The target is a bacterial DinB-like domain-containing protein, with this sequence: MLHPYQELIDLLAETPRRLTALLEQAGSDGEGQRAQLARVVAHLAAVESLMRERILRMVAQDTPYFRAVDLSALAETTTSLREALDKLGHERGDTLTTLMTLSLKDWERPAIHERLGQVTVEDLVEQLVEHDRLHLEQVERLLAGQEVSWPPEPS

The starting design is a 65-residue minibinder: FKELIKELEELQKQVKDWYIRYLIAQLIYAARMYNKAKSEEEKAEVMKEVEEQARALAEEIKAQQ

Modelled complex:
Amino acid sequence: MLHPYQELIDLLAETPRRLTALLEQAGSDGEGQRAQLARVVAHLAAVESLMRERILRMVAQDTPYFRAVDLSALAETTTSLREALDKLGHERGDTLTTLMTLSLKDWERPAIHERLGQVTVEDLVEQLVEHDRLHLEQVERLLAGQEVSWPPEPS
Amino acid sequence: FKELIKELEELQKQVKDWYIRYLIAQLIYAARMYNKAKSEEEKAEVMKEVEEQARALAEEIKAQQ
Repeated sequence: MLHPYQELIDLLAETPRRLTALLEQAGSDGEGQRAQLARVVAHLAAVESLMRERILRMVAQDTPYFRAVDLSALAETTTSLREALDKLGHERGDTLTTLMTLSLKDWERPAIHERLGQVTVEDLVEQLVEHDRLHLEQVERLLAGQEVSWPPEPS
Repeated sequence: FKELIKELEELQKQVKDWYIRYLIAQLIYAARMYNKAKSEEEKAEVMKEVEEQARALAEEIKAQQ
């Protein structure tokens, strides 16, 4: 792809597919872990919605202000694993479609974050990619039967 | 590629699968880059990408049926 930010876009597109593949490879072996897995995937979807809303505001408004949010509080606790995966796919798809419609200048548009100061759309996408990576690692450890703690959350 | 882009945008409205919608968005982007390309060398390079993306889209649609 000829998009200057294609590497970041590719990583975002891979996350729901990688999660599905990991869970299919585990089959029924991860049954005792399914509640924790569902929580992680639901959390990814909730963070996705927040980040997409922020990106859309940055494109539509001049330098919006973002309050820090405790991302660990965004986990959905009652969603089945199947429902969580479906929601993540839909949320990520909306984000990807949005990103593909942005001009290159839109990726440089700023916001002021309560803790981070000035950030750009690219910065938020990079943060989302890193957030995905951390939780993919958490999922892999859960599937391997390891005890895990929540990784540090960006805000 | 103006007509192709319009057809793809209409198709995208009808598709609910997020990954297929994403592949359509990538193909639209590549088609727009072809329309903007000015040299024959750029057109050839972007056309290769358009063809690869069209193939990827067709393969994914078939795979999900």

Every structure and binding effect described here is inferred by computation, not observed in an experiment.

The binder rests mainly on its second helix. Its W18 lies against target P16, R17, G89, G93 and L96, while its Y19 touches and hydrogen bonds to target R17. Further along, binder Y22 meets target I9, A13 and L96, A25 meets target M100, and Y29 reaches target M1, H3 and M100. From the binder's third helix, V46 and E49 touch L2 and M1, respectively, in the target's N-terminal loop.

## Candidate 1: Y22V

Binder Y22, on the second helix, covers target I9, A13 and L96. What happens when a much smaller valine takes its place?

Prediction: The change is tolerated, with no clear gain, and is not kept. V22 touches target G93 and L96, while binder W18 loses touch with L96. Valine may preserve enough nonpolar contact to stand in for the ring.

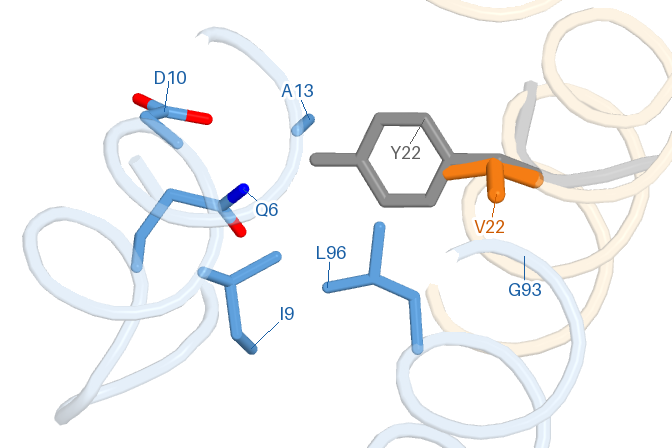
Y22V beside target I9, A13, G93 and L96, with the old side chain in gray, the new one in orange and target residues in blue. Throughout, dashed lines are the polar contacts of just the one model drawn; the text follows the consensus of the predictions, so the two can differ.

## Candidate 2: K16I

Binder K16 sits in a loop and has no lasting contact with the target. Does a nonpolar isoleucine make a difference?

Prediction: Computed binding stays about level, so lysine remains. I16 also stays clear of the target, which probably explains the indifference.

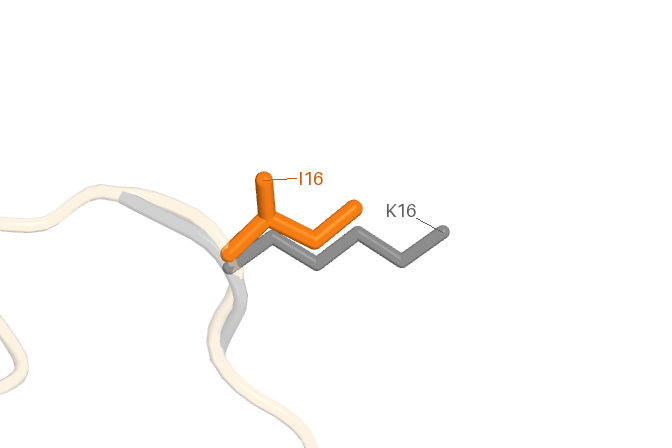
K16I, with no target residue near enough to be drawn.

## Candidate 3: Y29I

On the second helix, binder Y29 spans target M1, H3 and M100. How does isoleucine fare here?

Prediction: The change is expected to hurt badly and is discarded. The model no longer places the binder with confidence, so new contacts cannot be described. A short, branched side chain may be unable to bridge the target's N-terminal loop and helical M100 as the ring does.

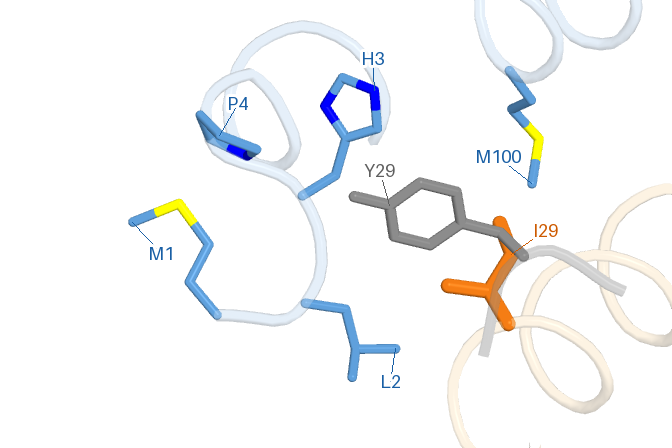
Y29I near target M1, L2, H3, P4 and M100.

## Candidate 4: A25L

Binder A25, also on the second helix, offers just a methyl group to target M100. What does a larger leucine do?

Prediction: The modelled interaction gets stronger, and A25L is carried forward in the best design so far. L25 settles against target T97, although binder Y19 loses its hydrogen bond to target R17. Leucine probably fills space that alanine leaves empty.

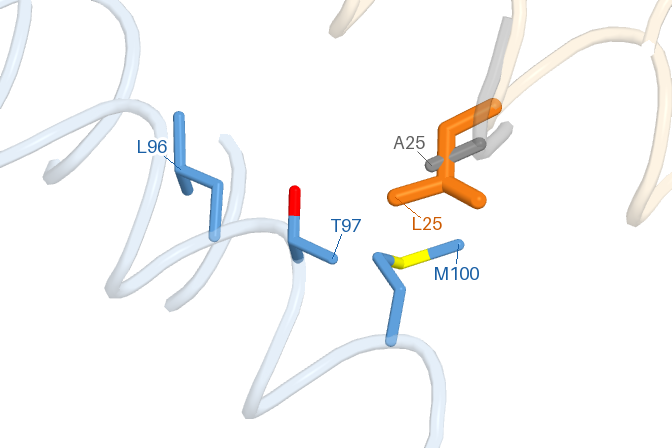
A25L beside target L96, T97 and M100.

## Candidate 5: E60L

In the best design so far, E60 on the binder's third helix forms a salt bridge with target R17. What follows from swapping it for leucine?

Prediction: Computed binding goes down, and glutamate stays. L60 makes no steady contact with the target. The likely cost is the salt bridge, which an uncharged side chain cannot form.

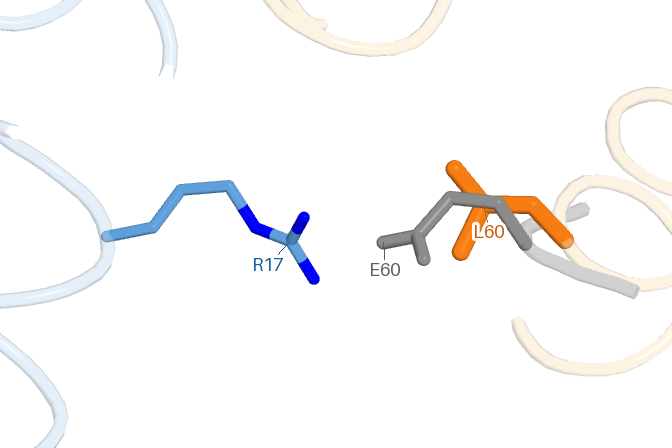
E60L near target R17.

## Candidate 6: E60R

Arginine is long and polar, like the binder's E60 that pairs with target R17, but carries the opposite charge. How does it compare?

Prediction: This candidate comes out behind and is dropped. R60 finds no regular partner on the target, though binder Y19 regains its hydrogen bond to R17. Since leucine and arginine both fall short, the negative charge seems to be what counts.

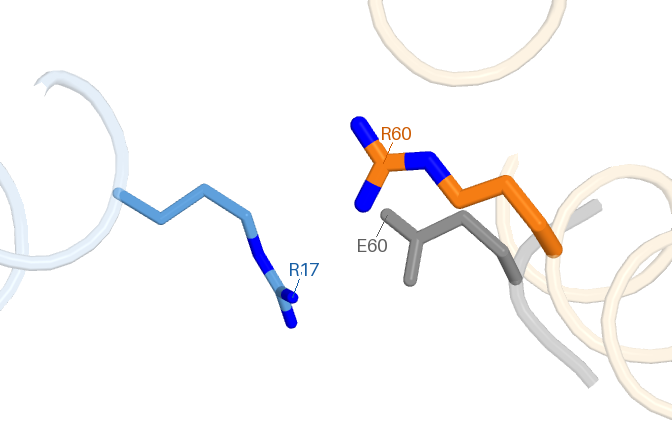
E60R near target R17.

## Candidate 7: Y19W

Binder Y19, on the second helix, lies against target R17. What is the effect of tryptophan's broader ring?

Prediction: The change is predicted to be damaging, so tyrosine is retained. W19 touches target A13 as well as R17, but the salt bridge between binder E60 and R17 disappears. The larger ring may disturb that pairing, costing more than the added contact returns.

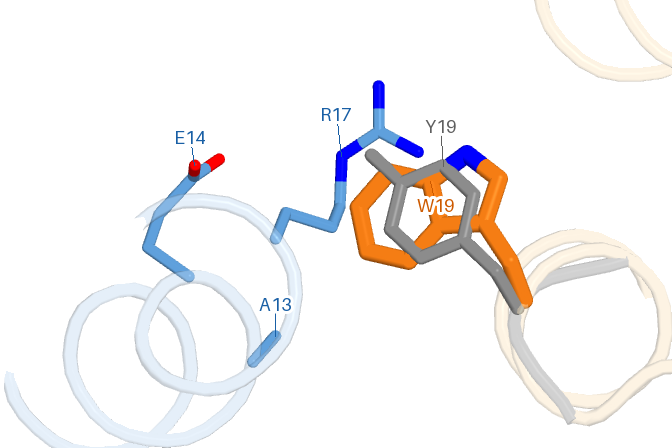
Y19W beside target A13, E14 and R17.

## Candidate 8: M33Q

Binder M33, further along the second helix, touches target L2. Does it matter if a polar glutamine of similar length replaces it?

Prediction: The modelled interaction is essentially unchanged, and the change is not adopted. Q33 has no consistent contact with the target, suggesting that methionine's contact with L2 contributes little.

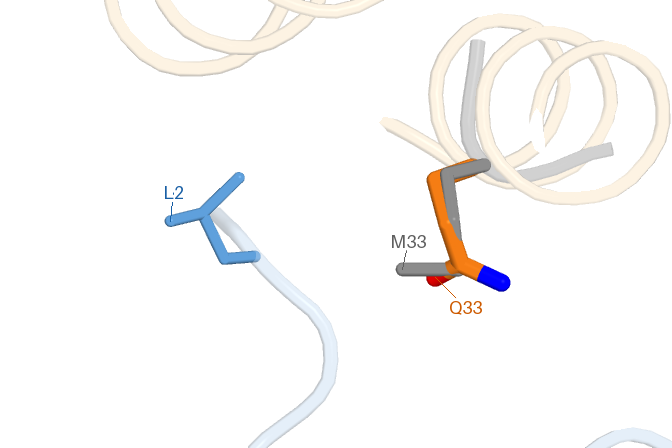
M33Q near target L2.

## Candidate 9: L25K

Binder L25 rests against target T97. How does a long, positively charged lysine do in this spot?

Prediction: Computed binding goes down sharply, and leucine stays. K25 touches both target T97 and M100, so contact is not lacking. A plausible cause is that its charge sits in largely nonpolar surroundings without an acidic partner.

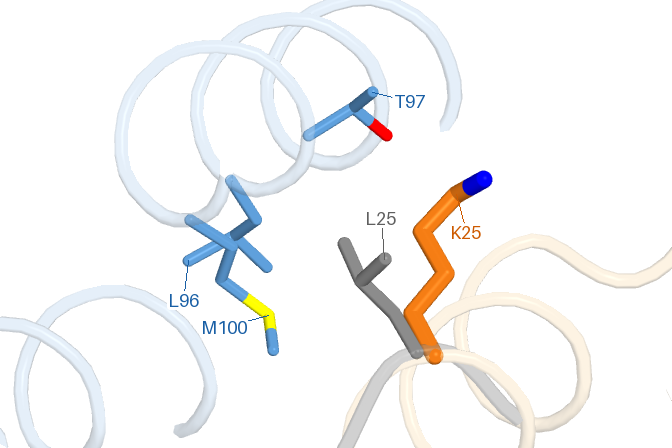
L25K beside target L96, T97 and M100.

## Candidate 10: W18S

Binder W18, early in the second helix, now covers target A13, P16, G89, G93 and L96. What happens with a small, polar serine?

Prediction: The candidate comes out far behind and is set aside. No reliable bound arrangement emerges. Because glycines lack side chains, target G89 and G93 probably leave a shallow hollow that suits a broad, flat ring and that serine cannot fill.

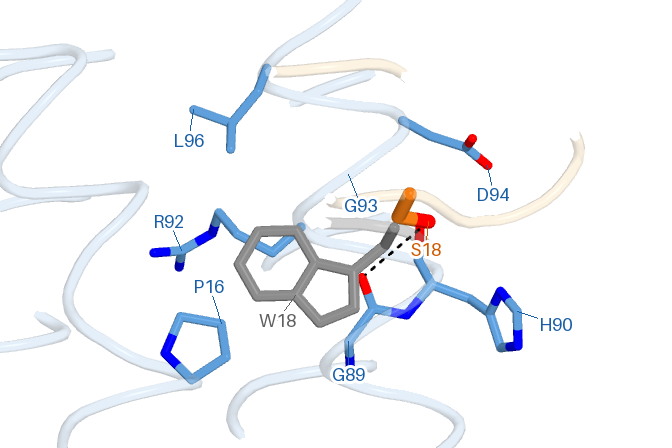
W18S near target P16, G89, G93 and L96.

## Candidate 11: L25F

Phenylalanine is nonpolar, like the binder's L25 that sits against target T97, but larger and more rigid. How does the site respond?

Prediction: The modelled interaction gets much weaker, so L25 is kept. F25 contacts target M100 and T101 in place of T97, perhaps because the ring does not fit where leucine does. Taken with alanine and lysine, this points to a preference for a medium-sized nonpolar side chain.

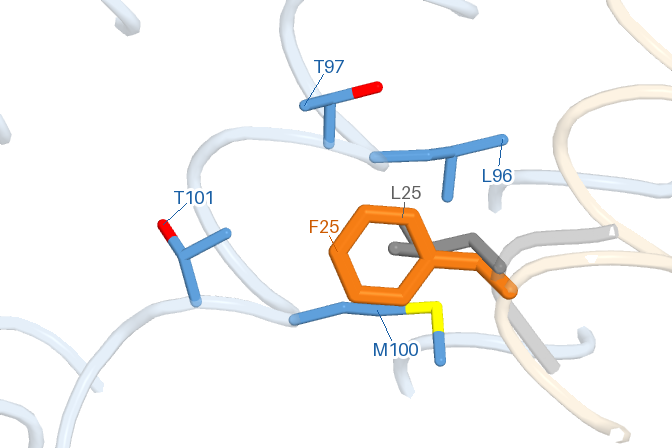
L25F beside target L96, T97, M100 and T101.

## Candidate 12: M33W

Binder M33 meets the target's N-terminal loop at L2. What does a bulky tryptophan do there?

Prediction: The change is predicted to be severely damaging and is not kept. W33 touches target M1 and L2, but binder W18 loses target A13 and binder Y29 loses target H3. Since glutamine is tolerated, the trouble is probably bulk that shifts the binder's seating.

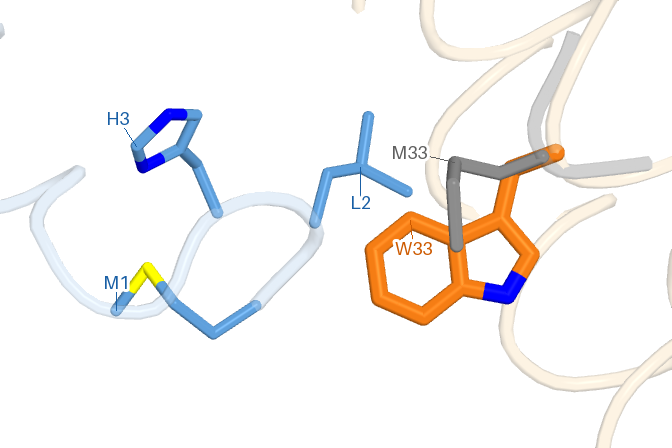
M33W beside target M1, L2 and H3.

## Candidate 13: Y29R

In the best design so far, binder Y29 touches target L2, H3 and M100. How does a long, flexible arginine compare?

Prediction: Arginine is expected to hurt, and tyrosine remains. R29 keeps target H3 and M100 and hydrogen bonds to target Q6, but loses L2. The new bond apparently does not make up for the ring's nonpolar coverage.

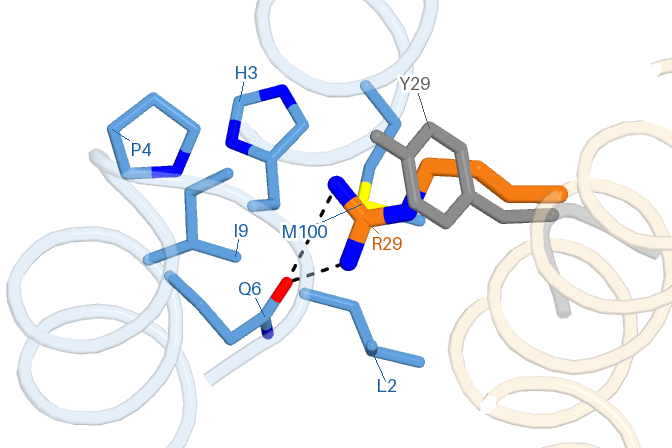
R29, from the change Y29R, shown with target L2, H3, Q6 and M100.

## Candidate 14: Y29H

Histidine offers a smaller, more polar ring than binder Y29, which bridges target L2, H3 and M100. What comes of that exchange?

Prediction: Histidine comes out behind and is dropped. H29 touches only target M100, losing the N-terminal loop. Together with isoleucine and arginine, it suggests that this position needs both tyrosine's reach and its broad face.

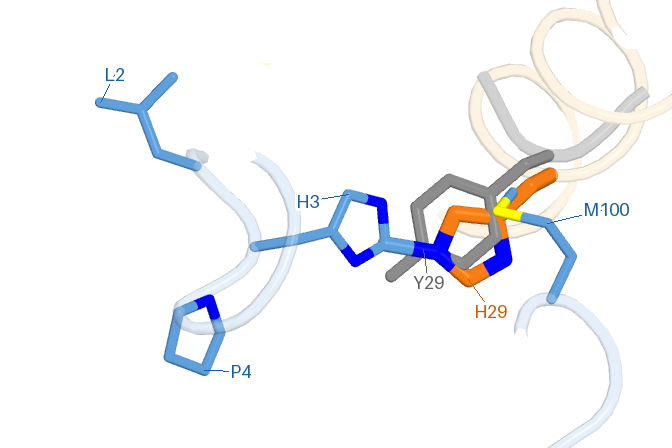
Y29H near target L2, H3, P4 and M100.

## Candidate 15: Q26K

Binder Q26, on the second helix, only grazes target Q6, I9 and M100. What does lysine do here?

Prediction: The change is predicted to be advantageous and joins A25L in the best design so far. K26 forms a salt bridge with target D10, and binder Y22 gains contact with target M100. Unlike lysine at neighboring position 25, this one finds an acidic partner, which probably explains the gain.

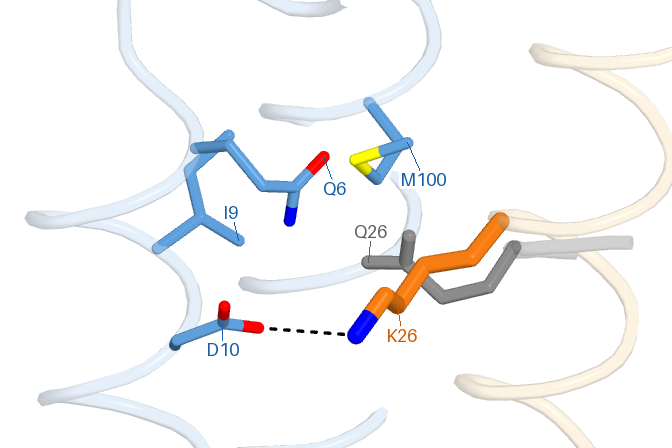
Q26K beside target Q6, I9, D10 and M100.

## Candidate 16: V46R

Binder V46, on the third helix, makes a nonpolar contact with target L2. What happens when it becomes arginine?

Prediction: Computed binding goes up, and the change is kept. R46 hydrogen bonds to the backbone of target L2. Binder E49 gains a hydrogen bond to the backbone of target M1, and binder K26 and Q53 now touch L2. Arginine's reach may help hold the loop, whose backbone polar groups are more available than those within a helix.

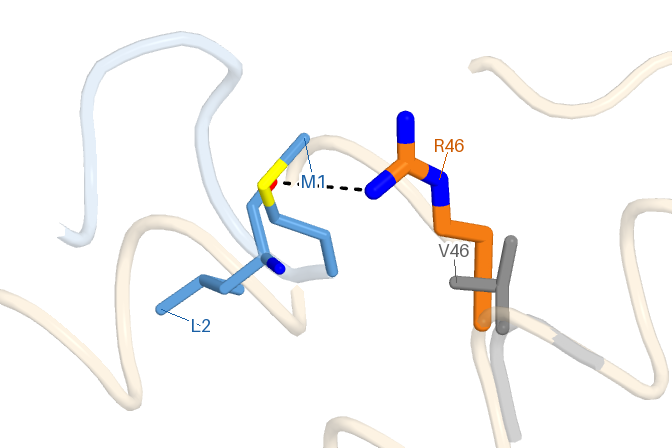
V46R beside target M1 and L2.

## What this target wants

The best design overall carries A25L, Q26K and V46R: FKELIKELEELQKQVKDWYIRYLILKLIYAARMYNKAKSEEEKAERMKEVEEQARALAEEIKAQQ

It comes out far ahead of the start in the prediction, and its interface is modelled with confidence.

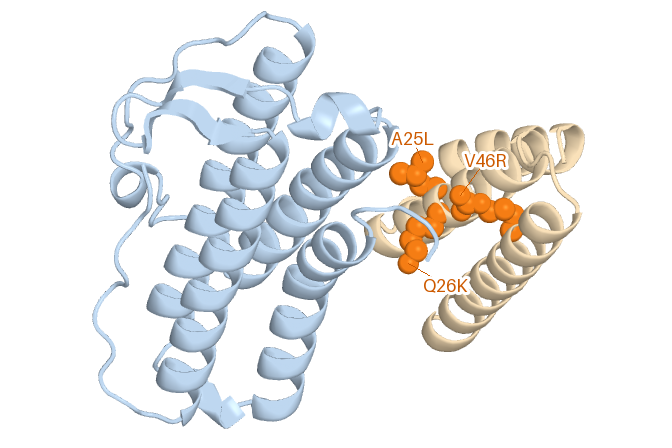
The final complex, with the target in pale blue, the binder in pale orange and the side chains that differ from the start as orange spheres.

The predictions favor a second helix that lays large rings on the target at binder positions 18 and 29. Tryptophan at 18 covers the patch around target P16, G89, G93 and L96, and tyrosine at 29 links target L2 and H3 to M100. Between them, position 25 does best with a medium-sized nonpolar leucine, which ends up against target T97 and M100. Binder Y22 finishes with hydrogen bonds to target Q6 and D10, though valine is tolerated there in the starting design. Binder positions 16 and 33 appear to contribute little.

Around this core, the predictions favor polar side chains with definite partners: lysine at binder position 26 for target D10, glutamate at 60 for target R17, and arginine at 46 for the backbone of the target's N-terminal loop. They disfavor shrinking W18, trading Y29 for a smaller or charged residue, placing lysine or phenylalanine at 25, removing the negative charge at 60, and crowding positions 19 or 33 with tryptophan.